# Mutating a nanobody against a Bradyrhizobium PEPxxWA-CTERM protein

## The starting design

The target was a PEPxxWA-CTERM sorting domain-containing protein from Bradyrhizobium, and the binder a nanobody of 113 residues. All structures and outcomes described here were computed, and real binding may differ.

Target sequence: MNKSRLIALALMVLAFAGVTQRADAMVVTYNLSLTPTDGSPYSGSGLLTLDRPVAASGLDTIAAADITGLTFTIDGHTFGLGIPKFTLVTVQFLNGALYDITSSGFSTDNYVSLFTTAVYSYYDMHTGHGSNGVLTATLAATPAVPEPSTWAMLILGFAAVGFMAYRRRNAPAAA

Starting nanobody: EVQLVESGGGVVQPGGSLRLSCVASRIISRLYDMAWYRQTPGNQRDWLATIILGDLTDYADSVKGRFTVSRDNAKNTVYLQMNSLRPEDTALYYCRDFINQYWGQGTLVTVSS

A model of the two together, with the target as the first chain:
């Protein structure tokens, strides 16, 4: 009677636990800042996402396969991977800090370009707006990996369901 | 010393063509983002075309379809191919290096019948 439901529930719990265990993936996110040093009012922001952590010491050149996202927004224009007319050459960290993002692209609007290294140069050919400055990165909070206590609670829940089914089958006759 | 040197300007009939060259000094080890501008007397420089990393290009509406920017990395040179020239294309043409913020001295193009 209830054995099929218990087995199905157990399989769902195990599948859910497996999913939470494979919740995954080093998704390392950096908040990027384009901070003008030329007196311009046009600052920018961006995101760099990696599927692995950056080495804590030494020069770390991030392989293209490890870069899962790169975007910049400045003066209402967006640049980055996945937008036509954007090229990324290299991403490097030194001693855990951003060292270089060499990239260049046009926004989805004509007439607007962004170039980066450890610095940046932004220019809108139509409005004459522009800024030059420094590119920095700050590690963002990553999504928390489910704690071992989450595993324990799932397993305990499965055991509790099994115990209740066992207890009902073996309940003594009324005393 | 860093130099951008434009050449290829001259006098041409309406409907004609010219190819401008911008040669960068070998001291400029990298030509990333380069652009062409033009200037008429009494006016600011007008942007025409940009070429960036990966040889991606973009153009001002006034020249799109008539002008083509290209690059020869072996010669450290950027070109502007100008077709279907009109009298209003008469100007002093400049190249610009966005990374180093250099301008050339310009090359004169005159379109006149």

Residues are numbered sequentially, not by an antibody scheme, and every mutation belongs to the binder.

The nanobody sat across target strands and neighbouring loops. Its CDR2 lay along target K85 to V89 and S103 to F106, while CDR1 met target S104 and F115. CDR3 touched target F115, Y123 and M125, and the framework residues W47 and D61 reached target Y111. Each variant was made from, and compared with, the best design so far.

## D58H + F98N

Binder D58 rested on target F106 and hydrogen-bonded to the backbone of Y111, while binder F98 lay against target Y123 and M125. Predicted binding weakened sharply, and the variant could not be placed reliably. Histidine may have crowded its site, or asparagine may have been too polar for its neighbours.

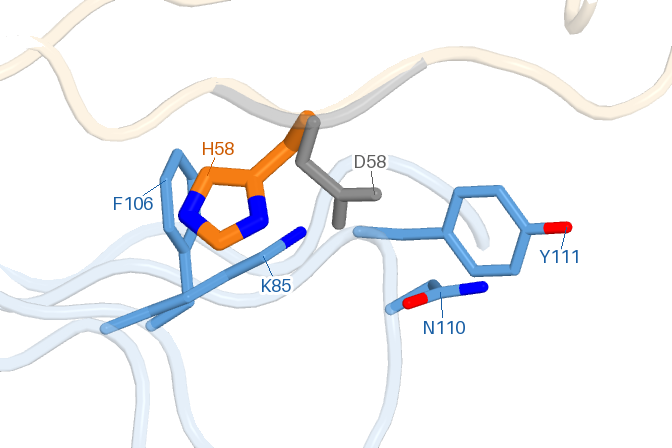
D58H laid onto the earlier pose near target F106 and Y111, with the old side chain gray, the new one orange and target residues blue. Each close-up shows one of several predicted models, with close polar atoms joined by dashes; a bond that most other predictions lack is treated as absent in the text.

## Y32S + L56G

Binder Y32 touched target F115, and binder L56 lay against target K85 and F86. The mutant showed diminished predicted binding and no dependable pose. Both mutations removed large side chains, probably at the cost of nonpolar contact.

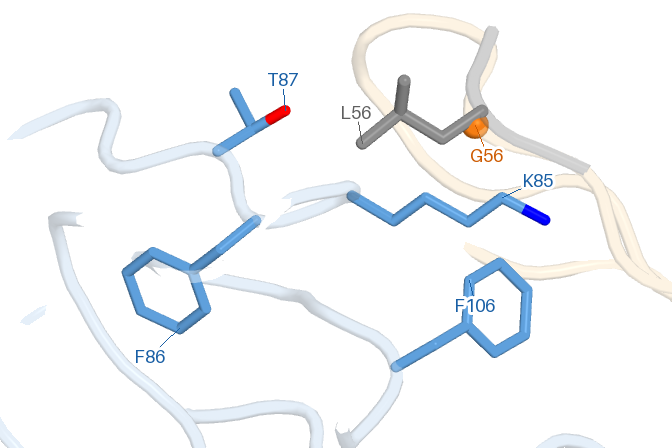
L56G laid onto the earlier pose near target K85 and F86.

## L53Y + I99Q

Binder L53 contacted target T87, V89, S103 and S104, with a backbone hydrogen bond to T87, and binder I99 met target F115. According to the model, the pair decreased binding and left the placement uncertain. Tyrosine may have been too bulky, or glutamine too polar beside a phenyl ring.

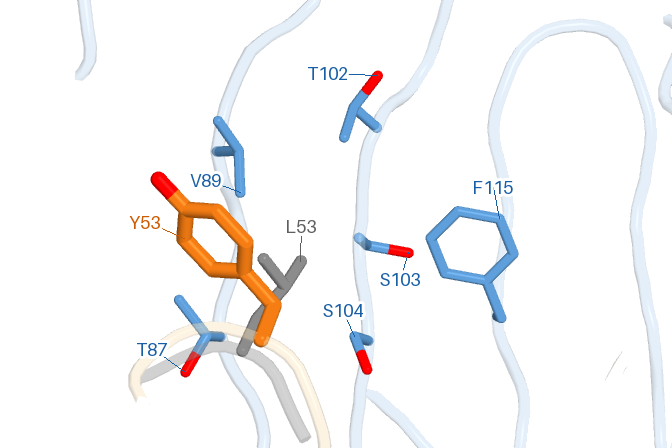
L53Y with target T87, V89, S103 and S104.

## Y32N + F98W

Binder Y32 leaned on target F115, and binder F98 on target Y123 and M125. The pair amounted to a predicted downgrade, without a trustworthy pose. Asparagine offered less surface than tyrosine, while tryptophan may have needed more room than was available.

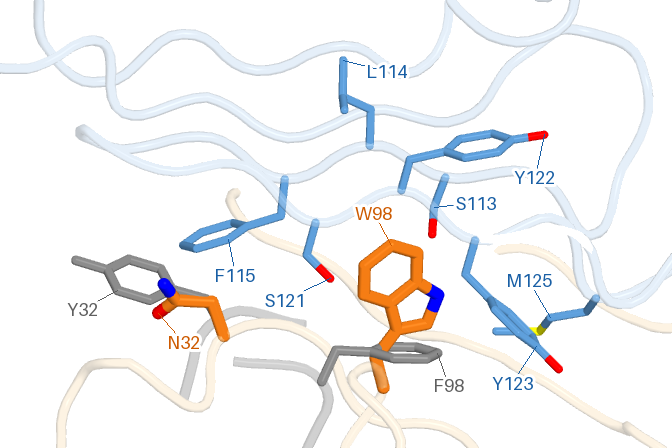
Y32N + F98W with target F115, Y123 and M125.

## D33Q + I52N

Binder D33 hydrogen-bonded to target S104 and touched F115, while binder I52 covered target S104, G105 and F106. These mutations greatly worsened predicted binding, and no clear pose emerged. Glutamine may have overshot the serine, and asparagine put polar atoms on a patch probably better covered by hydrocarbon.

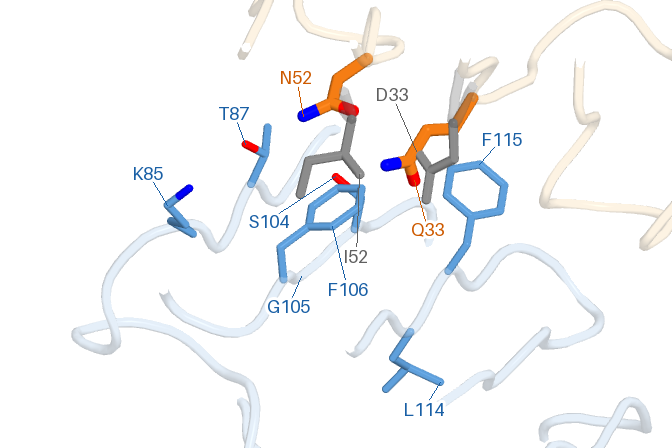
D33Q + I52N with target S104, G105, F106 and F115.

## L53Q + D58S

Binder L53 nestled among target T87, V89, S103 and S104, and binder D58 bridged target F106 and the Y111 backbone. Computed binding was much weaker, with the arrangement unresolved. Glutamine gave up leucine's nonpolar tip, and serine may have been too short to replace aspartate.

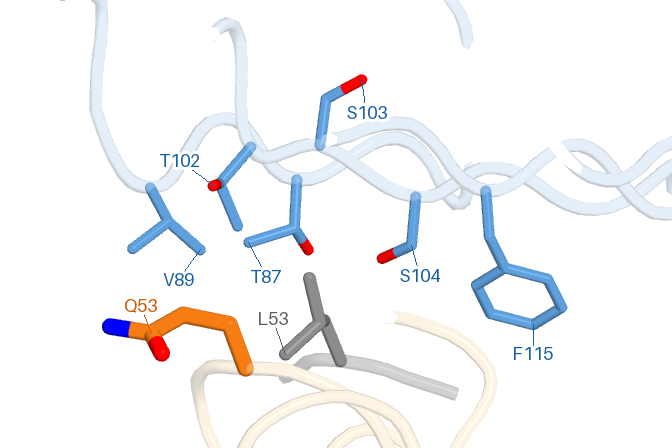
L53Q with target T87, V89, S103 and S104.

## Y32E + I52V

Binder Y32 contacted target F115, and binder I52 spanned target S104 to F106. Predicted binding was diminished in this mutant, which lacked a reliable pose. A charge in place of the ring could have been responsible, as could valine's shorter reach.

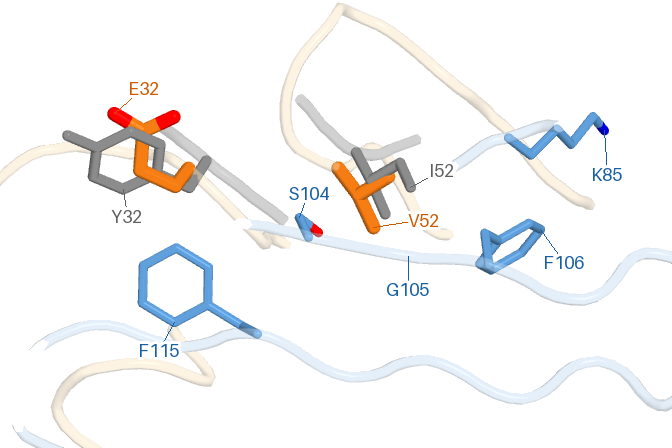
Y32E + I52V with target S104, G105, F106 and F115.

## I52M + D58Q

Binder I52 and D58 both rested on target F106, with D58 also bonding to the target's Y111 backbone. The model indicated a large decrease in binding and settled on no pose. Both replacements were longer and more flexible, suggesting that shape mattered around this ring.

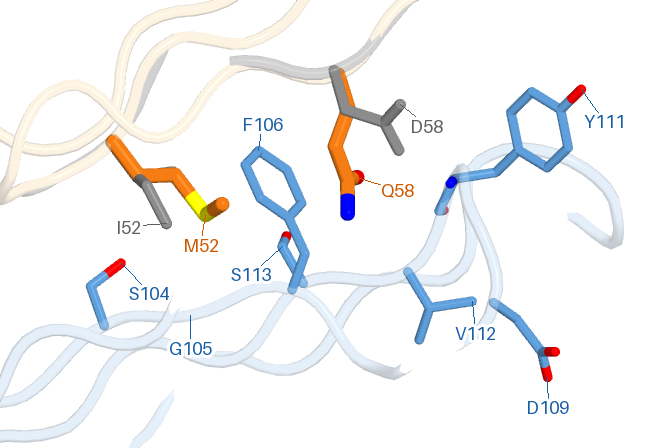
I52M + D58Q laid onto the earlier pose near target F106 and Y111.

## Y59F + F98M

Binder Y59 only grazed target Y111, whereas binder F98 lay against target Y123 and M125. The pair was a predicted upgrade and became the best design so far. F59 made no persistent contact, and M98 stayed against target Y123. Flexible, nonpolar methionine may have fitted that ring better, but the contacts did not explain the gain or separate the two mutations.

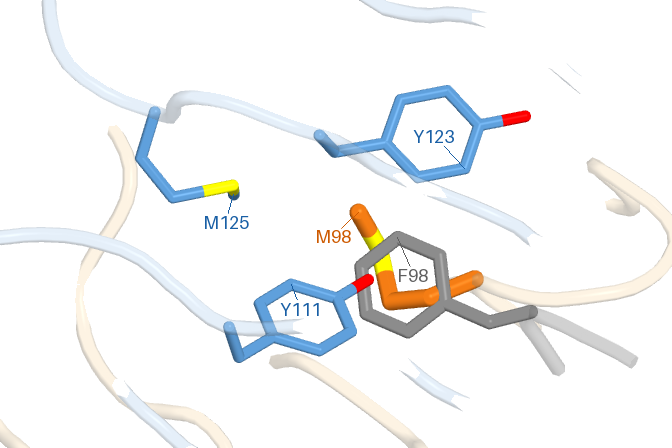
F98M with target Y111, Y123 and M125.

## D33V + R96Y

Binder D33 hydrogen-bonded to target S104, and binder R96 brushed target Y123. The pair worsened predicted binding severely and gave no credible pose. Valine's side chain could not keep the hydrogen bond, although exchanging arginine for a rigid ring may also have contributed.

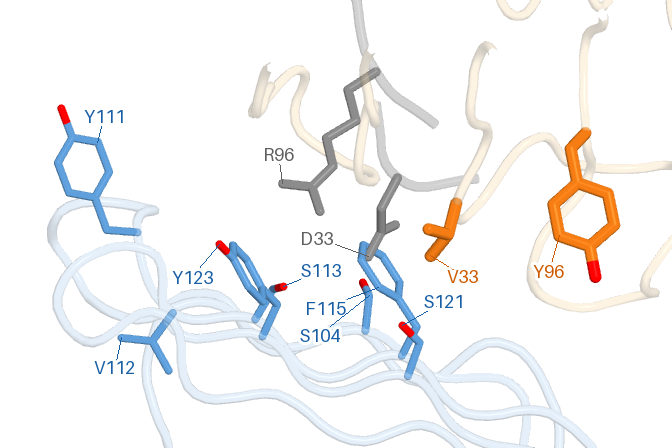
D33V + R96Y with target S104, F115 and Y123.

## T57D + D58N

Binder T57 made a backbone hydrogen bond to target K85, and binder D58 rested on target F106. Predicted binding improved, and both mutations were carried forward alongside Y59F + F98M.

D57 kept the backbone bond. N58 retained target F106, added hydrogen bonds to K85 and N110, including the N110 backbone, and lay against N110. Asparagine preserves aspartate's shape while adding a hydrogen-bond donor, which may explain why it suited a position where variants with histidine, serine or glutamine had fared badly. D57 may also have helped by placing a negative charge near the lysine.

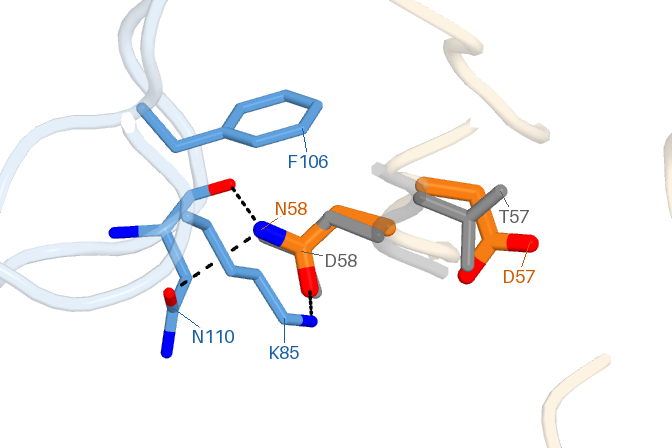
T57D + D58N with target K85, F106 and N110.

## M98F + I99F

Binder M98 now touched target Y123 and made a backbone hydrogen bond to S121, while binder I99 met target F115. The mutant had diminished predicted binding. F98 contacted target Y123 and M125 but lacked the S121 bond, and F99 stayed on F115. Adjacent rings may have been too bulky for this part of CDR3.

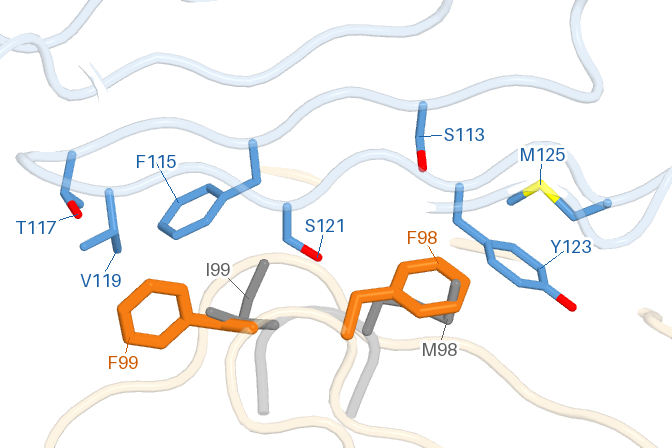
M98F + I99F with target F115, S121, Y123 and M125.

## T50I + L53Q

Binder T50 touched target F106 and M125. Binder L53 contacted target T87, S103, S104 and F115, keeping its backbone bond to T87. According to the model, binding decreased and the nanobody shifted.

I50 moved onto target Y123, and Q53 merely skimmed target T117. Binder D33 traded target S104 for hydrogen bonds to S121 and Y123, and both it and binder Y32 lost target F115. Leucine may have helped hold the original position, although the larger residue at 50 could also have displaced it.

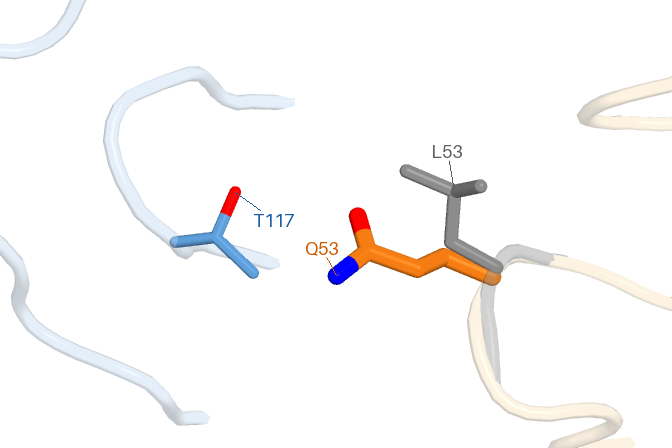
L53Q near target T117, with the old binder laid onto the new pose.

## D33Y + N58T

Binder D33 engaged target S104 and F115, while binder N58 touched target F106 and hydrogen-bonded to K85 and N110. The pair represented a large predicted downgrade, with no dependable placement. Tyrosine probably crowded a site suited to a short polar group, and threonine could hardly reproduce the amide's bonds.

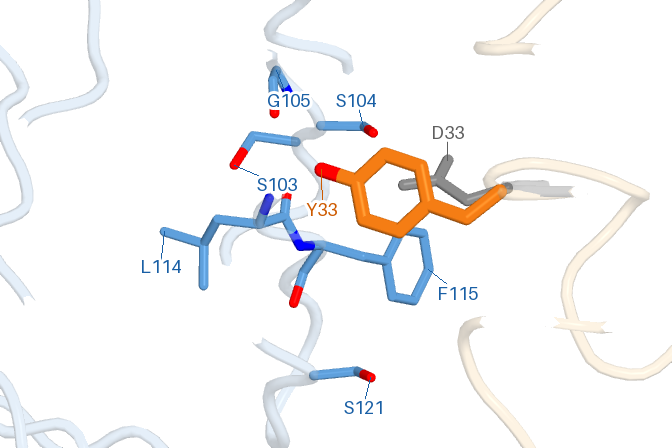
D33Y laid onto the earlier pose near target S104 and F115.

## D57S + F59L

Binder D57 held target K85 through a backbone hydrogen bond, and binder F59 had no lasting target contact. These mutations left predicted binding about the same and were not retained. S57 kept the bond, and L59 lightly touched target Y111. Neither side chain seemed critical, which suggested that N58, more than the charge at 57, accounted for the earlier gain.

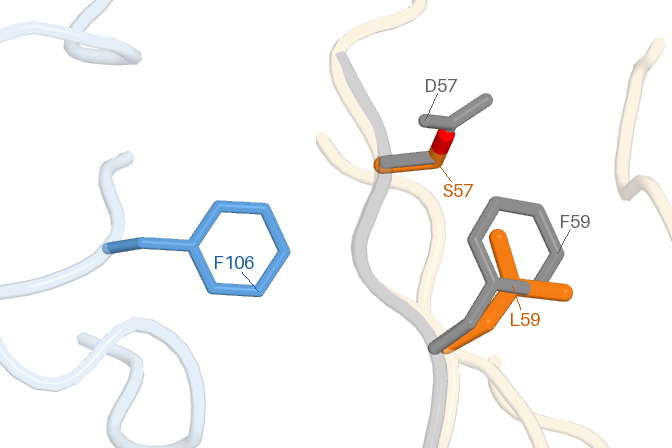
D57S + F59L with target F106.

## I99V + Q101D

Binder I99 rested on target F115, and binder Q101 made only glancing contact with target S121 and N132. Predicted binding improved, and both mutations were kept.

V99 remained on target F115, while D101 had no persistent contact. Backbone hydrogen bonds appeared between binder D61 and target Y111 and between binder M98 and target Y123. M98 lost its bond to target S121, binder T50 left target M125, and binder L53 left target F115. The smaller side chains may have let CDR3 settle differently, but neither mutation could be credited alone.

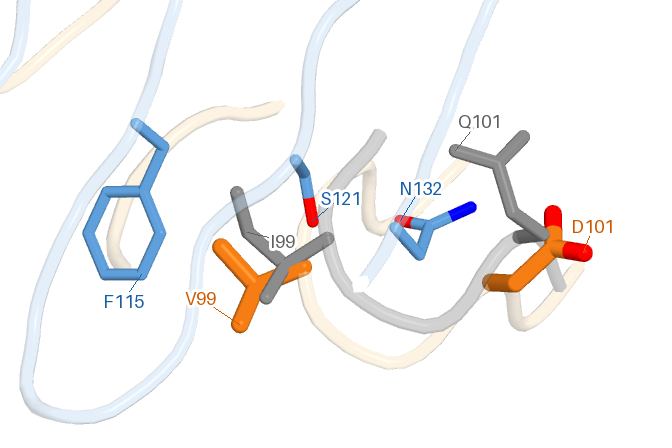
I99V + Q101D with target F115, S121 and N132.

## The resulting design

The best design overall carried T57D + D58N + Y59F + F98M + I99V + Q101D. Its predicted binding was far better than that of the start, and its interface was modelled with confidence.

Final nanobody: EVQLVESGGGVVQPGGSLRLSCVASRIISRLYDMAWYRQTPGNQRDWLATIILGDLDNFADSVKGRFTVSRDNAKNTVYLQMNSLRPEDTALYYCRDMVNDYWGQGTLVTVSS

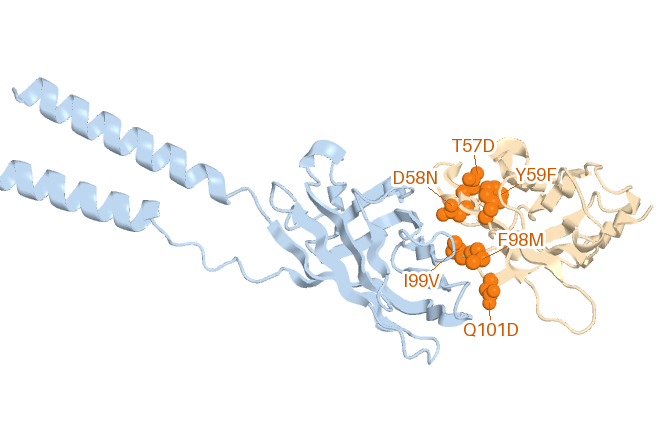
The whole final complex, with the target pale blue, the binder pale orange and side chains that differ from the start as orange spheres.

## What the target wants from a binder

The predictions favored nonpolar cover for the target's exposed rings and strands, with short polar groups alongside. Because mutations came in pairs, each individual preference remains an inference.

In CDR2, the favored arrangement placed binder I52 over target S104 to F106, L53 by target T87 and S103, and L56 against target K85 and F86. Asparagine was preferred at 58, within reach of target K85, F106 and N110. Positions 57 and 59 bonded through the backbone and appeared more tolerant. Binder T50 on target F106, and W47 on target Y111 and M125, were retained throughout.

In CDR1, the predictions favored an aromatic Y32 on target F115 and a short D33 bonded to target S104. In CDR3, they favored moderately sized nonpolar residues, with M98 against target Y123 and M125 and V99 against target F115.

They argued against replacing binder D33 or I52, removing the ring at 32, introducing polar side chains at 53, 98 or 99, adding bulk at 98 and 99, or departing from the aspartate and asparagine shape at 58.